# A minibinder against a Bifidobacterium tail assembly chaperone

A phenylalanine on one helix of the target, a Bifidobacterium tail assembly chaperone, sits among the aromatic side chains of an 84-residue helical minibinder. All structures and binding outcomes described here are computed, not measured.

Target sequence: MAEPDYKPVEIQLDDTPDLPDVHLDVLGMKLDLPNLNSAELPLEVVQAVLLIKSKTVLDDTTAFQATSVFLAYFEHERPNFWAKLKTTDRPIAWINATVKAWAEQSGIDPKSVS

Starting binder: DEDEEEDDESIFERIWNFIRARLIFRFLLDDGDLNPKTLKEILEVVEEFSDSVLRFVLSVLRRHSGGSSPDFRRVLRAVERRLQ

The two are predicted to dock like this:
């Protein structure tokens, strides 16, 4: 029996330490969110975070499309919160404050640009 | 040179404003009646946008203006007024 020269490396998932979850109280609701730097988010959310963190110049269309994943995340993964937003006063202010707090508690500085 | 009139917005400031703009479109492009309190907030937020964000918002609104609702047209006129 001939042995091939091909010796693939078997890939297994490591136990990497997770970053701490973010716990917010918004509109009287507890929101438990994965850390924005963690691997536990949907891939499109991870991509949007990495794009924002790269601090490359983004055209408006790309920036607009990247932000859609955050709204889709709440709509699909936190539907009770999304339903509450639709009935509350100032839903735009509430979602903006929520995403800012999520970023800050994840260790992302939304104000820092050099 | 006159090139330096506009403030540089931070990338995070633009991201926060585009989250707000995305939500505005989500509400305006739904086929249900818009809550009057939500319309009031939308009009207030439009007044807070920078000119660069408003120009992007205007381009999106104009592409979707066919068959638009009265609330949609009210927001469109507010954006146009802000850019004059």
């Amino acid at each position: 029996m001939a042995e091939p020269d091909y010796k693939p490396v078997e890939i297994q998932l490591d136990d990497t330490p997770d970053l701490p979850d973010v716990h917010l109280d918004v509109l009287g609701m507890k929101l438990d969110l994965p850390n924005l730097n963690s691997a536990e988010l949907p891939l499109e959310v991870v991509q949007a975070v990495l794009l924002i963190k790269s601090k490359t110049v983004l055209d408006d269309t790309t920036a607009f499309q990247a932000t859609s994943v955050f709204l889709a995340y709440f709509e699909h993964e936190r539907p009770n919160f999304w339903a509450k937003l639709k009935t509350t006063d100032r839903p735009i202010a509430w979602i903006n404050a929520t995403v800012k707090a999520w970023a800050e508690q994840s260790g992302i500085d939304p104000k820092s640009v050099s | 040179d006159e090139d330096e009139e506009e403030d540089d917005e931070s990338i995070f400031e633009r991201i926060w404003n585009f989250i707000r703009a995305r939500l505005i479109f989500r509400f305006l492009l739904d086929d249900g009646d818009l809550n009057p309190k939500t319309l009031k907030e939308i009009l207030e937020v439009v007044e807070e946008f920078s000119d660069s964000v408003l120009r992007f918002v205007l381009s999106v609104l104009r592409r979707h203006s066919g068959g638009s609702s009265p609330d949609f047209r009210r927001v469109l006129r507010a954006v146009e007024r802000r850019l004059q």

Each step changes the baseline, meaning the best design so far. Changed positions always belong to the binder.

## 1. R20->I

R20, in binder helix 1, lies against target I92 and N96. The change is predicted to weaken affinity greatly and is dropped. No reliable complex emerges, possibly because a purely nonpolar side chain is a poor neighbor for the amide of N96.

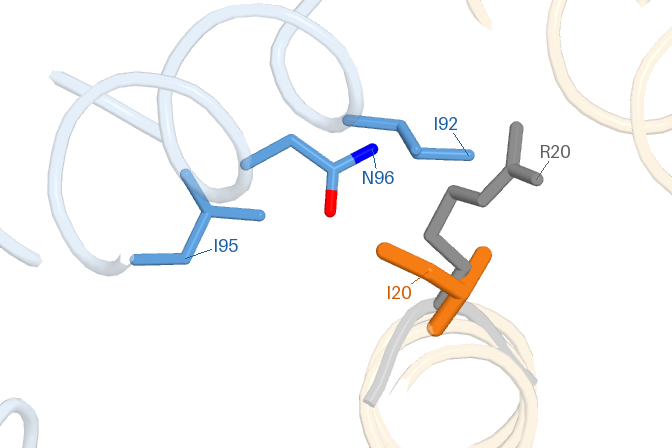
R20->I near target I92, I95 and N96, with the old side chain gray, the new one orange and target residues blue. Each close-up shows one of several predicted models, with close polar atoms joined by dashes; a bond that most other predictions lack is treated as absent in the text.

## 2. I11->V/I24->V

In helix 1, I11 touches target K55 and L58, and I24 touches target I92. The pair leaves the binder's modelled hold tighter and enters the baseline.

V11 keeps both partners, while V24 only grazes I92. Binder F27 now reaches I92, binder R14 hydrogen bonds to the backbone of target L58, and binder R26 comes near the like charge of target K86. Smaller side chains may let the helix settle differently, though neither change can be credited alone.

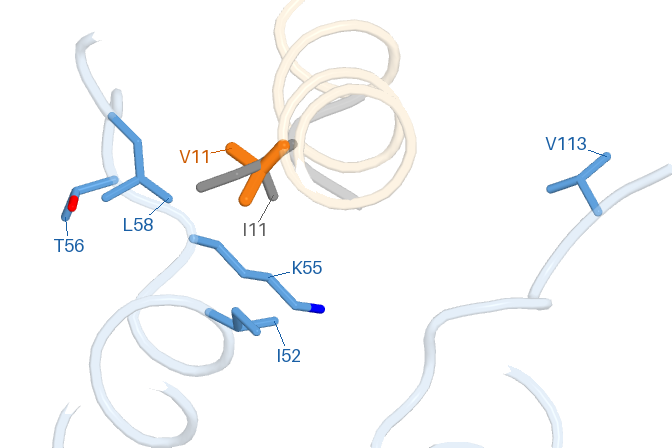
I11->V beside target I52, K55, T56, L58 and V113.

## 3. E41->D

E41, in helix 2, rests against target R90 and I92 and hydrogen bonds to the backbone of I92 and A93. With aspartate, binding should weaken sharply, so E41 stays. The binder has no convincing placement. Aspartate keeps the charge but is one methylene shorter, probably too short to reach those backbone amides.

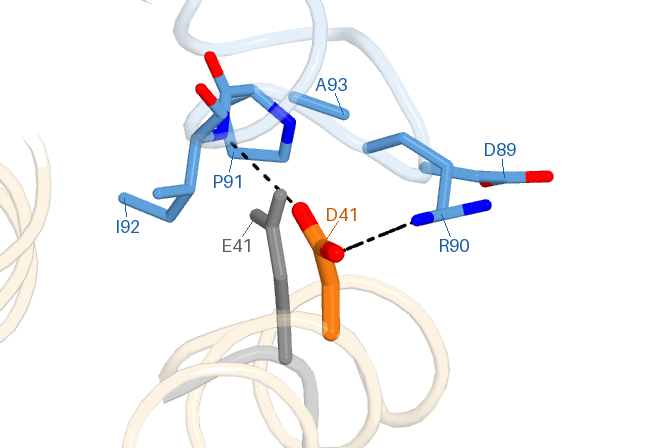
E41->D beside target residues D89 through A93.

## 4. R20->A/D31->W

R20 contacts target I92 and N96, while D31, in a binder loop, has no steady partner on the target. According to the model, the pair greatly decreases binding, and it is discarded. The bound arrangement becomes uncertain. Alanine removes both reach and polarity near N96, but the bulky tryptophan could also be responsible.

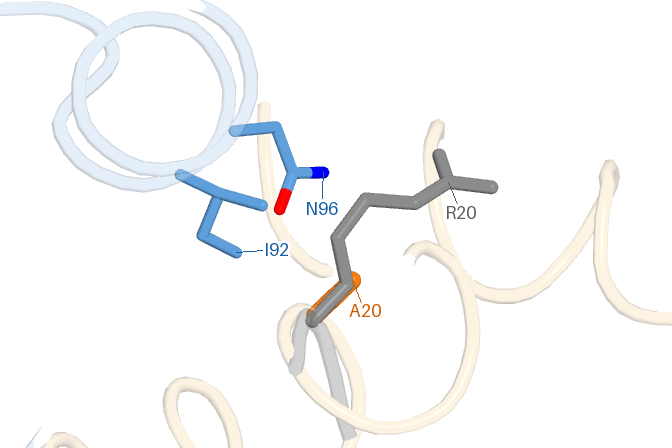
R20->A with target I92 and N96.

## 5. R20->V

Valine replaces the arginine lying across target I92 and N96. Predicted affinity falls steeply, and the baseline stands. There is no dependable structure to inspect, but valine, like isoleucine, offers N96 no polar group, which may be their shared problem.

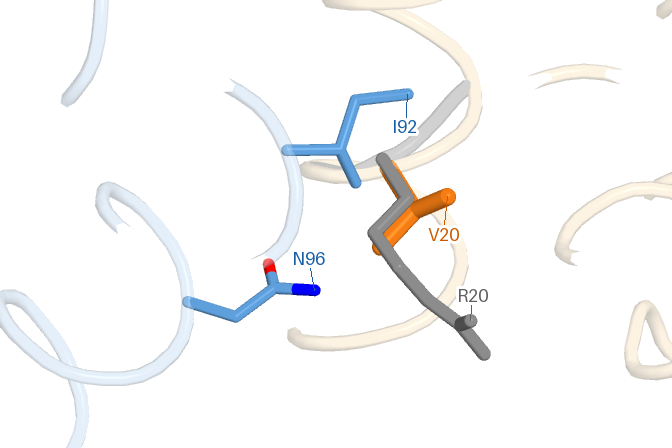
R20->V with target I92 and N96.

## 6. I15->H/I42->W

I15, in helix 1, nestles against target I52 and A63, and I42, in helix 2, just brushes target I92. The pair leaves the computed hold far looser and is dropped. The model cannot settle on a complex. Histidine may be too polar for that patch, or tryptophan too large for its space.

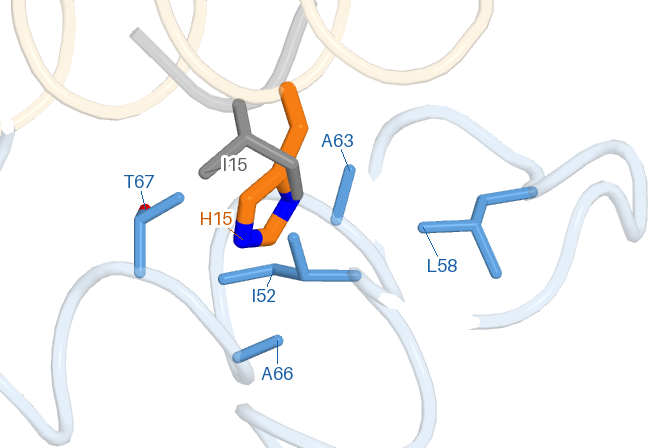
I15->H among target I52, L58, A63, A66 and T67.

## 7. F25->H

F25, in helix 1, meets the target's phenylalanine, F64. With histidine there, binding is expected to weaken greatly, so F25 remains. No trustworthy arrangement results. A smaller, more polar ring probably makes a poor cover for the hydrophobic surface of F64.

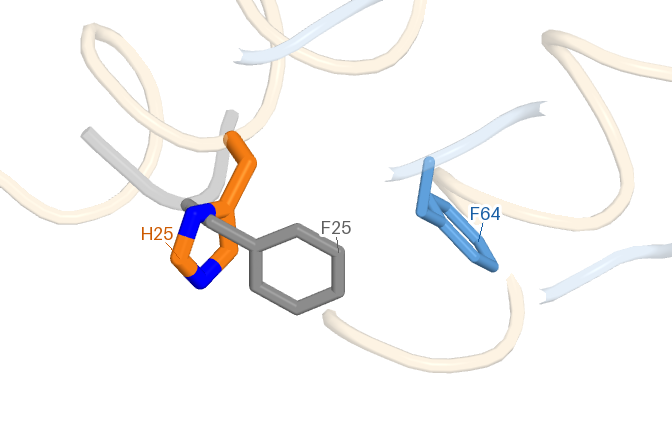
F25->H next to target F64.

## 8. R20->Q/F25->L

R20 touches target I92 and N96, and F25 touches target F64. The model has this pair decreasing binding, and it is not kept.

Q20 and L25 retain those partners, but binder L23 and R26 lose target W82, and binder F27 loses target K86. This suggests that the end of helix 1 sits less snugly, through either change or both.

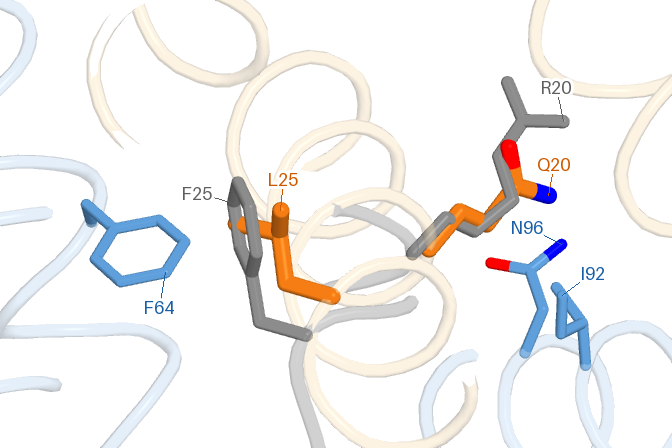
R20->Q/F25->L with target F64, I92 and N96.

## 9. I19->V

I19, midway along helix 1, spans target T67 and V99. Valine weakens predicted affinity and is set aside. V19 still meets T67 but no longer V99, so the missing carbon seems to be needed to bridge the two target helices.

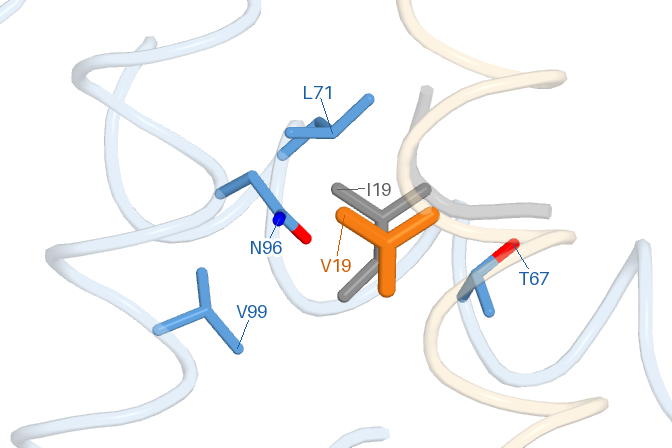
I19->V among target T67, L71, N96 and V99.

## 10. R22->N

R22, in helix 1, lies along target F64, S68 and L71. Asparagine leaves the modelled hold tighter and joins the baseline.

N22 keeps those neighbors and adds hydrogen bonds to target T67 and the F64 backbone. Binder R26 gains target L71 and no longer sits close to target K86, while binder I15 loses target A63. The short amide probably suits the gap, placing its polar atoms directly against the target helix.

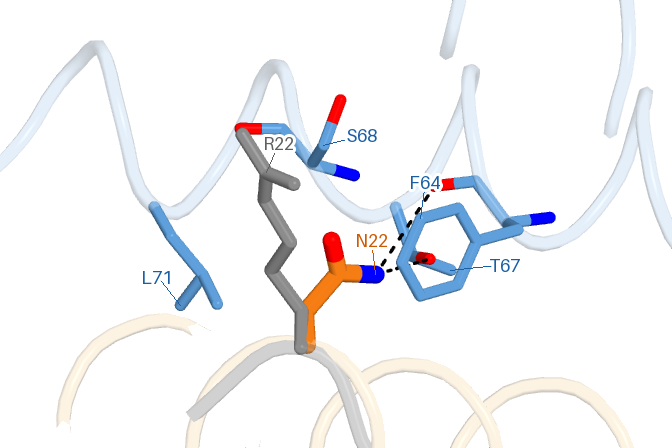
R22->N beside target F64, T67, S68 and L71.

## 11. R20->T

R20 still leans on target I92 and N96. With threonine, binding is expected to persist about unchanged, and the baseline keeps arginine.

T20 hydrogen bonds to N96. Binder V11 and F12 gain contact with target K55, while binder I19 loses target V99. Threonine is shaped like valine, so its hydroxyl may be what makes it tolerable, although the baseline has also changed since valine was tried.

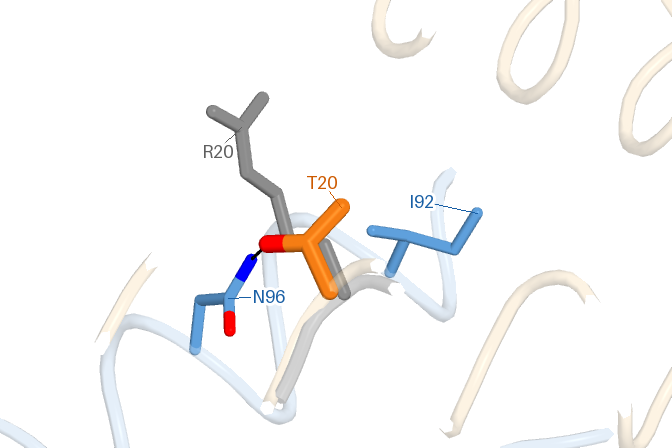
R20->T with target I92 and N96.

## 12. L23->H

L23, in helix 1, fills a pocket formed by target L71, W82, I92 and I95. In the model, histidine decreases binding drastically, and leucine stays. No credible complex forms, probably because burying polar ring nitrogens among these hydrophobic side chains is costly.

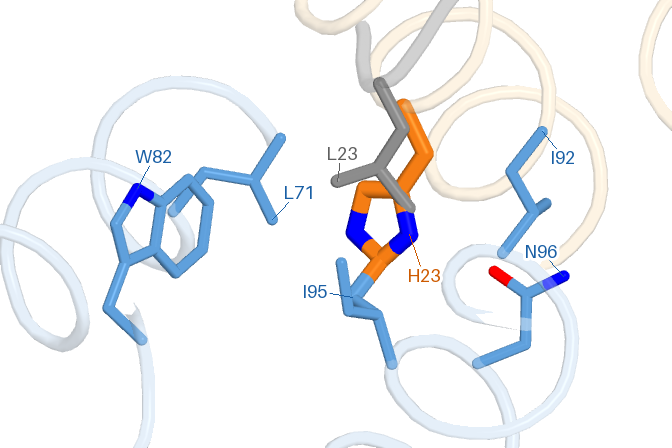
L23->H among target L71, W82, I92, I95 and N96.

## 13. R26->Y

R26, late in helix 1, makes a salt bridge with target E75, hydrogen bonds to the backbone of target S68 and touches target L71 and W82. Tyrosine improves predicted affinity and is carried forward.

Y26 lies against target W82 and K86 and hydrogen bonds to both. Binder A21 gains target F64, while binder D30 loses its salt bridge to K86. A neutral ring with a hydroxyl apparently suits the indole and lysine well enough to outweigh the lost charge pairs.

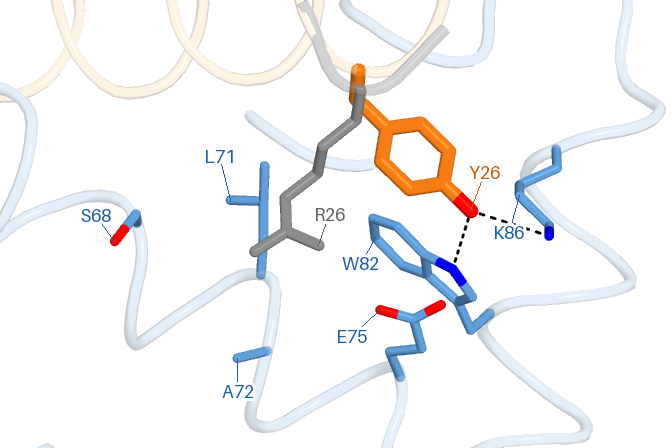
R26->Y near target S68, L71, E75, W82 and K86.

## 14. S52->R

Binder S52, in helix 3, makes only glancing contact with target D60. Arginine leaves the computed hold about as it was and is not adopted. R52 reaches D60 and forms a salt bridge, which may add little because binder R14 already pairs with that carboxylate.

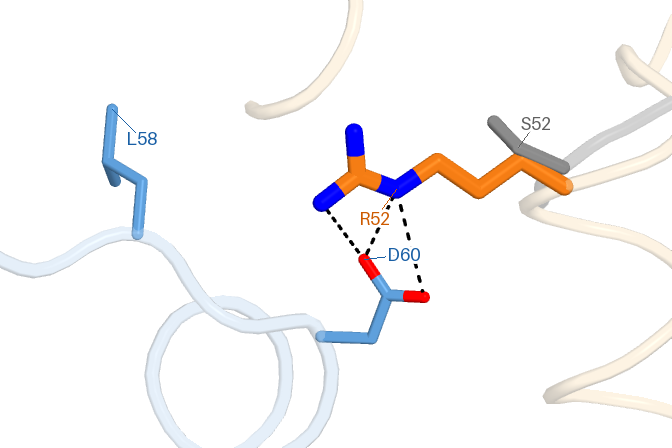
S52->R near target L58 and D60.

## 15. D8->E/R14->K

Early in helix 1, D8 rests on target K55 and pairs with its charge. R14 pairs with target D60 and hydrogen bonds to the backbone of target L58. With both changes, predicted binding stays much the same, and the baseline stands.

Both salt bridges and the hydrogen bond survive, which likely explains the tie. K14 also touches target A63, while binder A21 loses target F64.

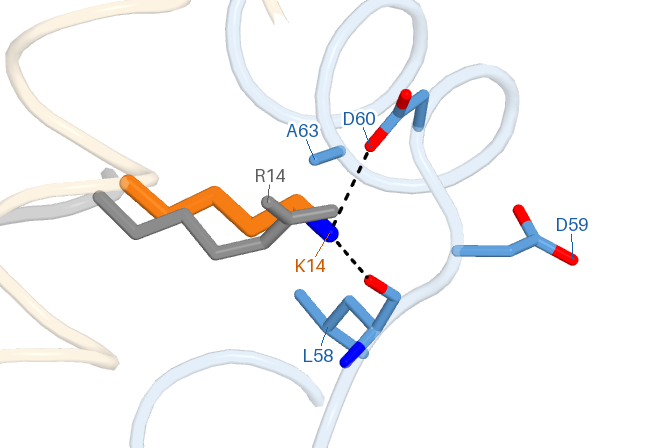
R14->K beside target L58, D59, D60 and A63.

## 16. T38->V

T38, in helix 2, only skims target P91. According to the model, valine greatly decreases binding, so threonine stays. The complex can no longer be placed reliably, and so light a contact does not explain the loss. The hydroxyl might help maintain the binder's own local structure.

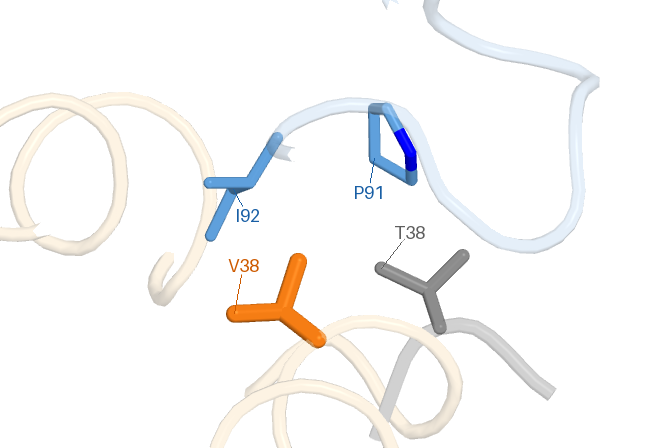
T38->V near target P91 and I92.

## 17. F56->A/V57->L

In binder helix 3, F56 covers target D60, T61 and F64, while V57 has no lasting target contact. The pair weakens predicted affinity and is dropped.

A56 keeps D60 and F64 but loses T61, and L57 just grazes F64. Contacts shift elsewhere too: binder W16 gains target V99, for example, while binder F27 and K37 lose target I92 and D89, respectively. Removing the ring is a plausible cause, though it is not tested alone.

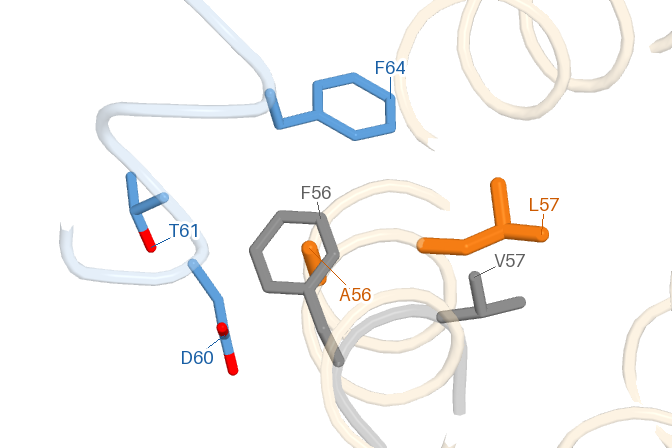
F56->A/V57->L with target D60, T61 and F64.

## 18. I19->L

I19 now touches target T67, N96 and V99. Leucine leaves the modelled hold roughly where it was, and isoleucine is retained. L19 keeps the same partners. Binder W16 gains V99, while binder I15 and F18 lose T67. Taken with valine, this suggests that size matters more here than branching.

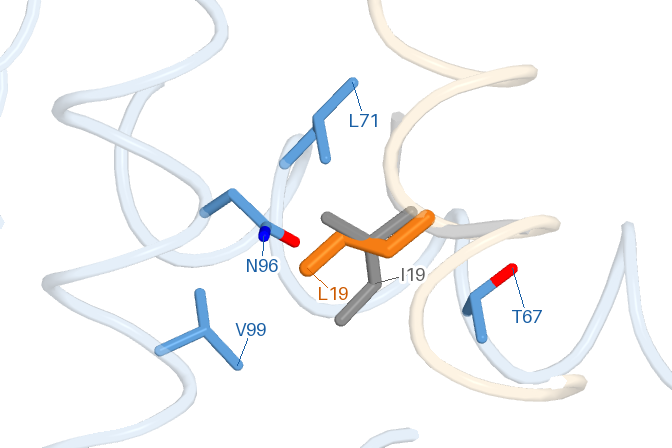
I19->L among target T67, L71, N96 and V99.

## 19. F18->L

F18, in helix 1, stretches over target D60, A63, F64 and T67. With leucine, binding is expected to weaken, so F18 stays. L18 reaches only A63, and binder I19 and A21 lose target N96 and F64, respectively. The broad ring probably covers a length of target helix that leucine cannot.

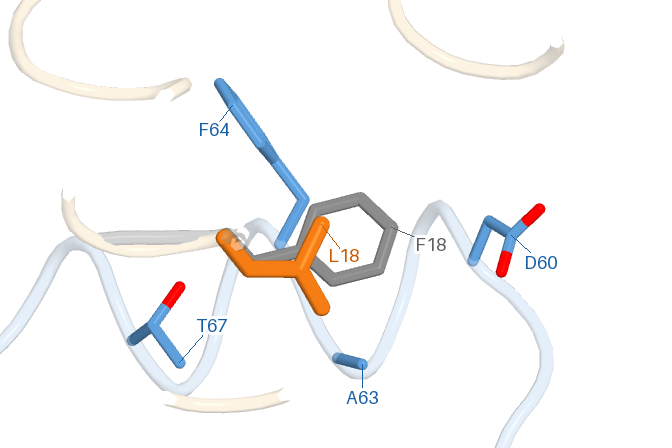
F18->L beside target D60, A63, F64 and T67.

## The best design

The design from step 13, carrying I11->V/R22->N/I24->V/R26->Y, is the best overall. It is predicted to bind far better than the starting binder, and its interface is modelled with confidence.

Final binder: DEDEEEDDESVFERIWNFIRANLVFYFLLDDGDLNPKTLKEILEVVEEFSDSVLRFVLSVLRRHSGGSSPDFRRVLRAVERRLQ

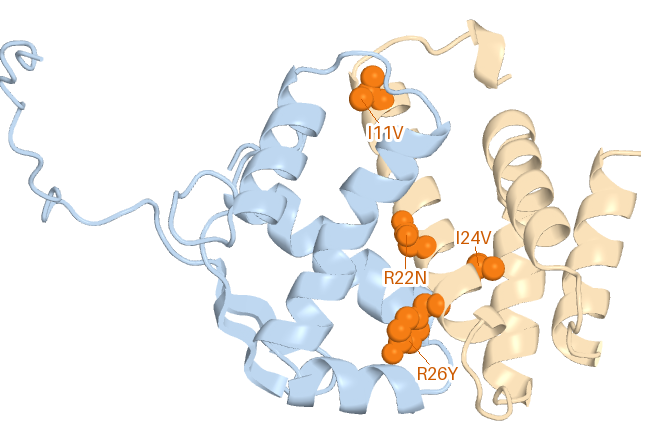
The whole final complex, with the target pale blue, the binder pale orange and the changed side chains as orange spheres.

## What this target wants from a binder

The predictions favor a helix with a hydrophobic center. Binder position 18 does better with a broad ring, 19 with isoleucine or leucine to reach target V99, and 23 with leucine in the pocket beside target W82. Binder F25 and F56 help enclose target F64 and binder I15 meets target I52, although the evidence for positions 15 and 56 comes from paired changes. Valines at binder 11 and 24 are favored together.

Around that center, the predictions reward well-placed polar groups: asparagine at binder 22 for target T67 and the F64 backbone, tyrosine at 26 for target W82 and K86, and arginine or threonine at 20 beside target N96. In helix 2, they favor threonine at 38 and a glutamate at 41 that reaches the backbone of target I92 and A93.

The changes to avoid are histidine on the binder's hydrophobic face, a purely nonpolar residue at 20, valine at 38 and smaller side chains at 18, 19 or 41. Adding or exchanging salt bridge partners for target K55 and D60 brings no clear predicted gain.